# Antibody mutations against an Escherichia AraC family transcriptional regulator

Target sequence: MTKTQAKLLIYKANKFMQKLDGIDSFSITLLYDNSSLMRKEFHQTHNIDCLNDRLFLPHPVNINLLISQIVTLSGTAECFRCWLIYEGKVKIVINGNNFTSFAQSIFREQGTYDLTLFFDITRRVIVVCDNEYDIDIYTTTY

Starting antibody Fv: VH: EVKLLESGPGLVQPSQTLSLTCTVSGFSLTNSGGSWVRQPPGKGLEWIAAISGRGVTYYNSALKSRLSINRDTSKSQVFLKMNSLQTEDTAIYFCTRRDSSKKKTYWGPGTMVTVSS VL: DIQMTQSPPSLSASLGDKVTITCQASQDIGRRLAWYQQKPGKAPRQLIRYAKELALGTPSRFSGSGSGRDFSFSISNVASEDIASYYCLQSYSERTFGAGTKLEIK

The target site combines acidic residues (D114, D130, E132, D136) with packing surfaces at F56, H59, P60 and Y133. Numbering is sequential along each chain rather than by an antibody scheme. All structures and binding outcomes here are computed, not measured. Each trial mutates the current lead, initially the starting antibody.

## Trial 1: heavy-chain S52Y, R98Y, K102W; light-chain R95Y

What happens when aromatics replace a serine and three basic residues?

Result: The set is predicted to destabilize the complex greatly. The basic residues engage target D114, D130, E132 and Y133, so lost charge pairing may contribute. The mutant cannot be placed reliably.

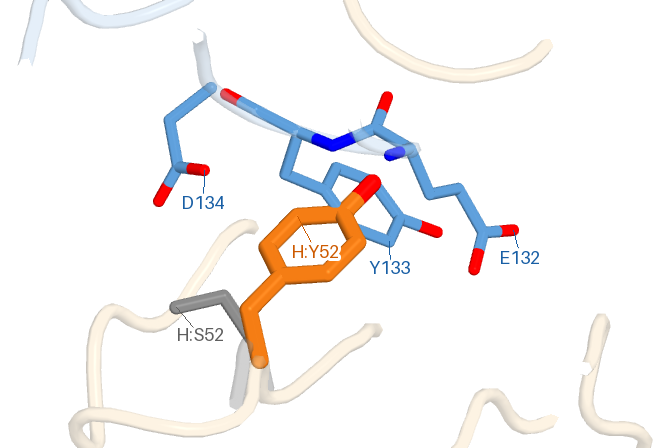
Heavy-chain S52Y overlaid on the lead's pose, old side chain gray and new orange, with target E132, Y133 and D134 blue. Dashes in these pictures mark polar contacts in a single prediction; the text goes by what most predictions agree on, which may be fewer bonds.

## Trial 2: heavy-chain R54I, Y58D, R98I; light-chain R32E

How does a more negative binding surface fare?

Result: Strong destabilization is predicted. Heavy-chain R54 and light-chain R32 originally form salt bridges with target D136 and D130, respectively. The new contacts are uncertain, but the acidic site may repel the added carboxylates.

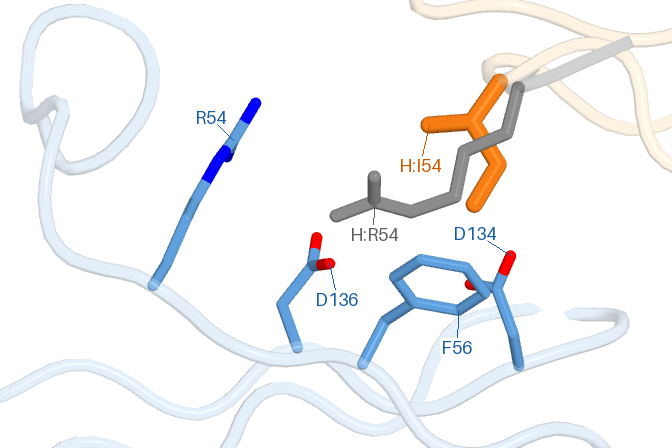
Heavy-chain R54I overlaid near target R54, F56, D134 and D136.

## Trial 3: heavy-chain L29Y, R54H, R98F

What do rings at these positions do?

Result: They are predicted to destabilize the complex sharply. Heavy-chain L29 has no lasting contact, but the departing arginines bond to target D136 and the D130 backbone. No dependable pose emerges.

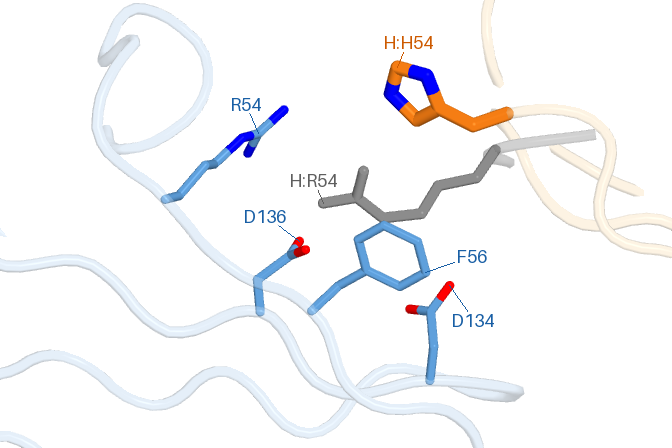
Heavy-chain R54H overlaid near target R54, F56, D134 and D136.

## Trial 4: heavy-chain A50P; light-chain Y92Q, S93L, R95F

What follows from changing the partners of target P60 and Y133?

Result: The prediction is a large destabilization. Light-chain Y92 and S93 originally rest against target P60, and heavy-chain A50 against Y133. Phenylalanine cannot reproduce light-chain R95's hydrogen bond to the target E132 backbone, though the mutant's arrangement is unresolved.

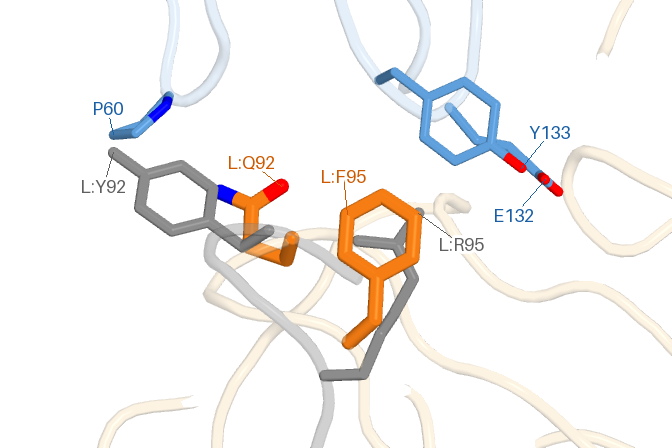
Light-chain R95F and Y92Q with target P60, E132 and Y133.

## Trial 5: heavy-chain R54H, Y58T, R98G

How do smaller side chains compare?

Result: They are predicted to destabilize the complex severely. Heavy-chain Y58 and R98 lie against target Y133 and E132, so trimming them may leave gaps. The new contacts cannot be assigned.

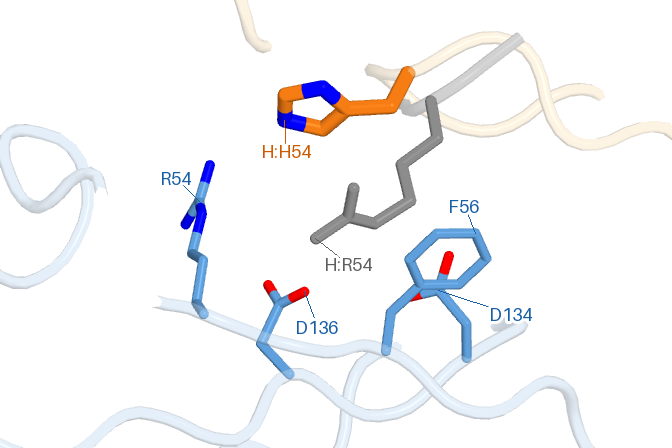
Heavy-chain R54H superimposed beside target R54, F56, D134 and D136.

## Trial 6: heavy-chain Y58S; light-chain R31P, S91L

What is the effect of serine, proline and leucine here?

Result: Substantial destabilization is predicted. The mutations remove heavy-chain Y58's ring from target Y133 and replace light-chain R31, which hydrogen-bonds to the target Q110 backbone. Without a trustworthy pose, the cause stays open.

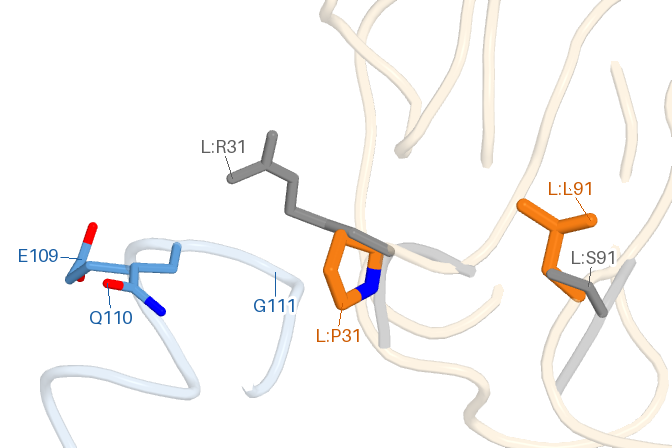
Light-chain R31P and S91L overlaid near target E109, Q110 and G111.

## Trial 7: heavy-chain S35N; light-chain S93R, R95D

What comes of rearranging light-chain charges and adding an amide?

Result: The combination is predicted to destabilize the complex. Heavy-chain N35 adds a hydrogen bond to target E132, and light-chain R93 retains packing against P60. Light-chain D95 bonds to target Y133 instead of the E132 backbone; its negative charge near E132 may outweigh the gains.

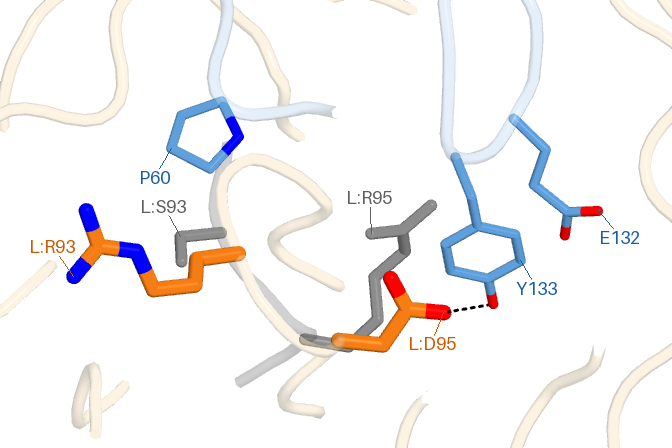
Light-chain R95D and S93R with target P60, E132 and Y133.

## Trial 8: heavy-chain L29Y, R54H, R98F; light-chain R32M

What if a methionine joins the mutations of trial 3?

Result: This set is predicted to stabilize the complex, and all four mutations enter the current lead. Heavy-chain H54 replaces the salt bridge to target D136 with a hydrogen bond and packs against target R54, removing a like-charge pairing. Heavy-chain F98 lies against target N131 and E132, while heavy-chain Y29 makes no persistent contact.

Light-chain M32 still touches target H59 but gives up the arginine's bonds to H59 and D130. The pose shifts: heavy-chain K103 reaches target D114 and the D130 backbone, and light-chain Y50 bonds to D130, while heavy-chain Y58 and light-chain R31 lose hydrogen bonds. Only light-chain R32M separates this design from trial 3, so it is decisive in this background, perhaps by permitting the shift.

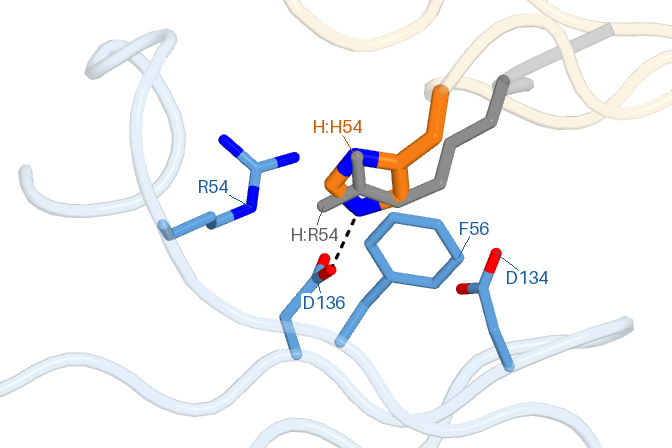
Heavy-chain R54H with target R54, F56, D134 and D136.

## Trial 9: heavy-chain T30N, S35G, Y58K; light-chain E53Y

How does lysine beside target Y133 fare alongside three peripheral changes?

Result: The mutations are predicted to destabilize the complex greatly. Of the replaced residues, only heavy-chain Y58 does more than graze the target, making its lost ring a plausible cause. The mutant's placement is uncertain.

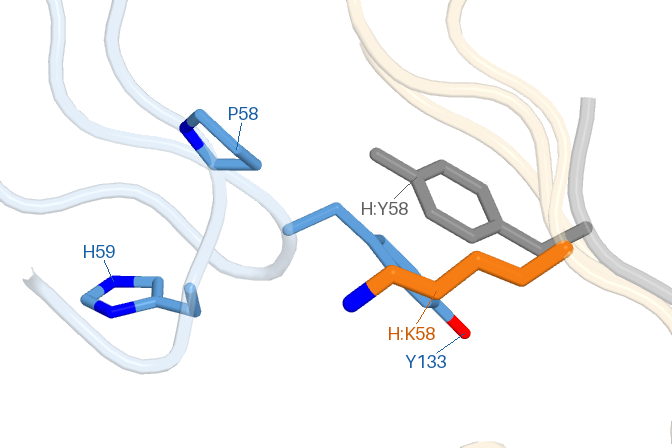
Heavy-chain Y58K overlaid near target P58, H59 and Y133.

## Trial 10: heavy-chain T30W, S52K, F98R, S100G

What happens when arginine returns in new company?

Result: A large destabilization is predicted. Heavy-chain R98 keeps phenylalanine's packing against target E132 but not N131. The antibody binds in a different pose, with heavy-chain W30 against target G111–Y113 and heavy-chain K52 paired with D114. These contacts apparently cannot replace the earlier fit.

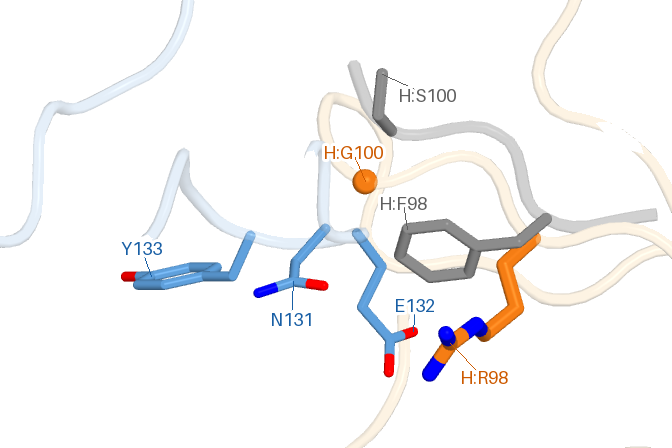
Heavy-chain F98R and S100G with target N131, E132 and Y133, the old binder overlaid on the new pose.

## Trial 11: heavy-chain Y58L; light-chain M32I, Y50K

What follows from exchanging two tyrosines and the methionine?

Result: The exchange is predicted to destabilize the complex strongly. The original residues cover target Y133, H59, T112 and D130. Lost aromatic packing may matter, but no reliable pose confirms this.

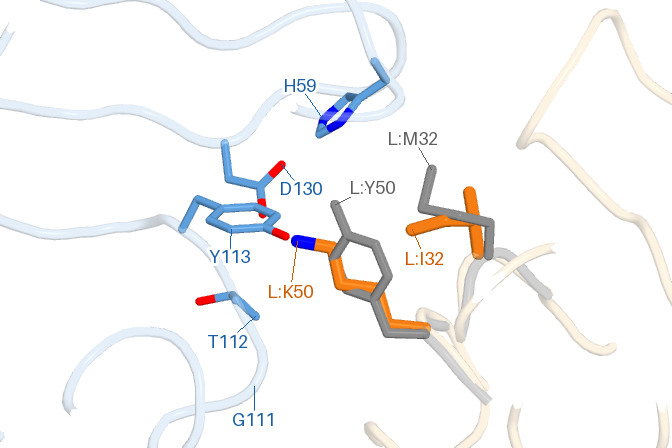
Light-chain Y50K and M32I overlaid near target H59, G111–Y113 and D130.

## Trial 12: heavy-chain S100N; light-chain Y50D, Y92Q

How do two amides and an acid compare?

Result: They are predicted to destabilize the complex. Heavy-chain N100 gains a hydrogen bond to target N131, and light-chain Q92 still meets P60. Light-chain D50, however, loses tyrosine's close packing and its bond to target D130, which probably repels it.

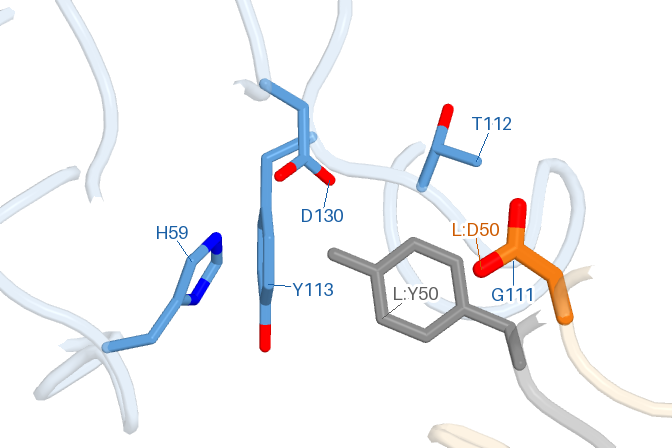
Light-chain Y50D with target H59, G111–Y113 and D130.

## Trial 13: heavy-chain F98N; light-chain Y50W, E53L

What if one ring is removed and another enlarged?

Result: Severe destabilization is predicted. Heavy-chain N98 contacts target E132 but no longer packs against N131. Light-chain W50 trades target T112 and D130 for G111 and Y113, and light-chain L53 also meets G111. Heavy-chain K103 loses its bonds to target D114 and D130, plausibly a major cost.

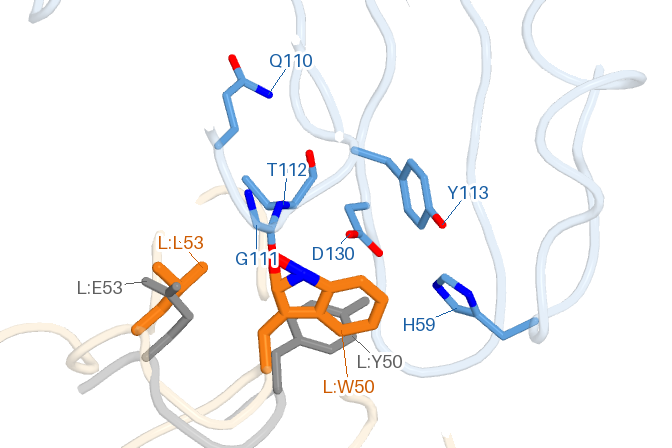
Light-chain Y50W and E53L with target H59, Q110–Y113 and D130.

## Trial 14: heavy-chain A50N, S52G, S100G; light-chain Y50F

What does removing three hydroxyls and enlarging an alanine do?

Result: It is predicted to destabilize the complex sharply. Light-chain F50 lacks the hydroxyl for bonding to target D130, and heavy-chain N50 may crowd target Y133 where alanine fits. The pose is too uncertain to check either explanation.

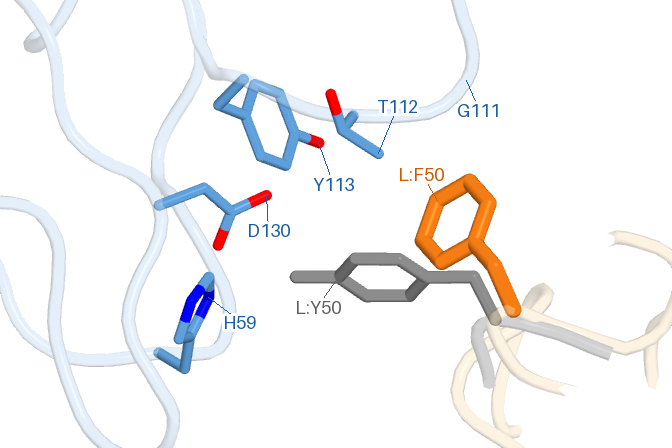
Light-chain Y50F overlaid near target H59, G111–Y113 and D130.

## Trial 15: heavy-chain A50Y, H54W, Y58V; light-chain R95Y

How does redistributing aromatic bulk affect the interface?

Result: The prediction is strong destabilization. Three partners of target Y133 change together, along with the histidine that bonds to target D136. Crowding is possible, though the new geometry is undetermined.

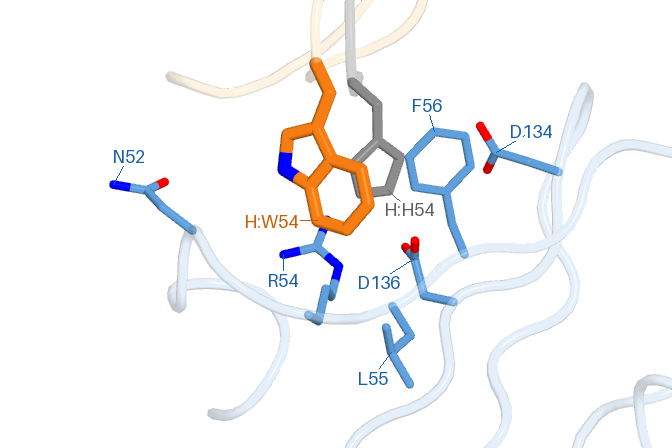
Heavy-chain H54W overlaid near target R54, F56, D134 and D136.

## Trial 16: heavy-chain G33P; light-chain E53T, S91K

What happens at three positions with little or no target contact?

Result: The mutations are predicted to stabilize the complex greatly, and all three join the current lead. Heavy-chain P33 packs against target N131 and Y133, light-chain T53 meets target T112, and light-chain K91 forms a salt bridge with target E132. The heavy-chain N31 backbone also bonds to target N131, and light-chain Y50 gains target H59 and Y113. Added packing and better charge matching probably cooperate, but no mutation is tested alone.

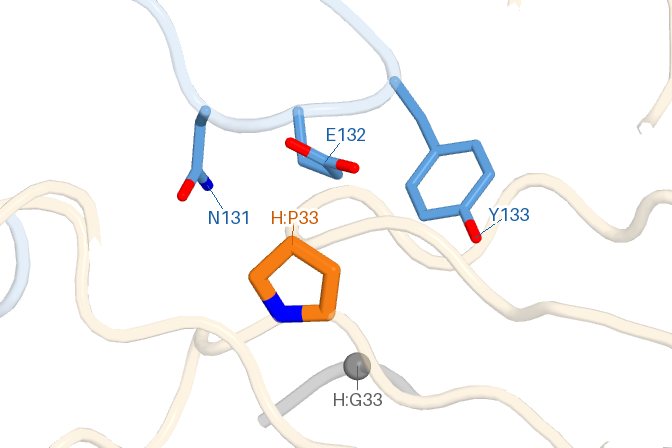
Heavy-chain G33P with target N131, E132 and Y133.

## Trial 17: heavy-chain Y29R, P33G, H54K

What do two basic residues and a return to glycine bring?

Result: Together they are predicted to destabilize the complex greatly. Heavy-chain R29 finds no steady partner. Heavy-chain K54 forms a salt bridge with target D136 but stops packing against target R54, perhaps through repulsion. Heavy-chain G33 loses proline's packing, and the links from heavy-chain N31 to target N131 and light-chain K91 to target E132 disappear.

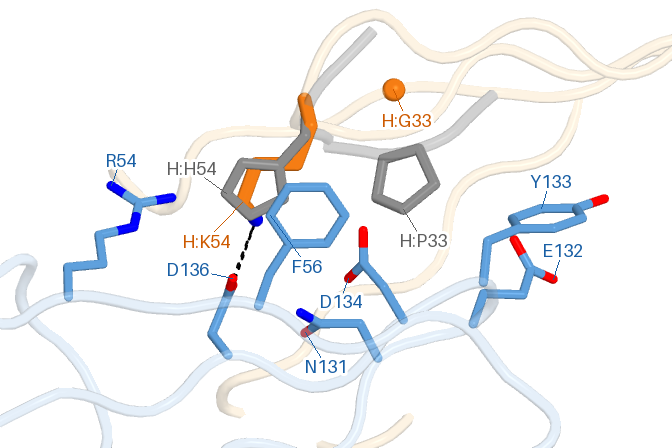
Heavy-chain H54K and P33G with target R54, F56, N131–D134 and D136.

## The final design and what the target favors

The best design comes from trial 16 and is predicted to form a far more stable complex than the starting antibody. It carries heavy-chain L29Y, G33P, R54H and R98F with light-chain R32M, E53T and S91K.

Final sequence: VH: EVKLLESGPGLVQPSQTLSLTCTVSGFSYTNSPGSWVRQPPGKGLEWIAAISGHGVTYYNSALKSRLSINRDTSKSQVFLKMNSLQTEDTAIYFCTRFDSSKKKTYWGPGTMVTVSS VL: DIQMTQSPPSLSASLGDKVTITCQASQDIGRMLAWYQQKPGKAPRQLIRYAKTLALGTPSRFSGSGSGRDFSFSISNVASEDIASYYCLQKYSERTFGAGTKLEIK

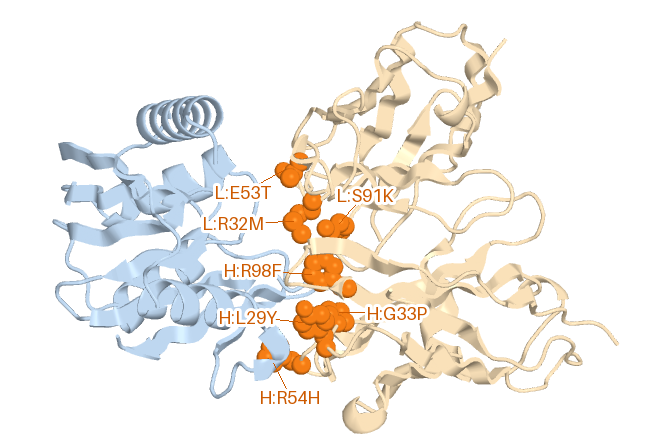
The final complex, target pale blue and binder pale orange, with mutated side chains as orange spheres.

Because mutations come in groups, preferences at single positions are inferences. The predictions favor close packing around target N131–Y133, from compact heavy-chain P33 and A50, aromatic heavy-chain Y58 and F98, and light-chain R95, which also donates a hydrogen bond. They favor positive charge at light-chain K91 and heavy-chain K103, facing target E132 and D114. Uncharged partners suit other spots: heavy-chain H54 beside target R54 and D136, light-chain M32 on target H59, and light-chain T53 on target T112. Light-chain Y50 supplies both a ring for packing and a hydroxyl for target D130.

The predictions argue against acids at light-chain 50 or 95, positive charge beside target R54, and giving up the tyrosines at heavy-chain 58 and light-chain 50.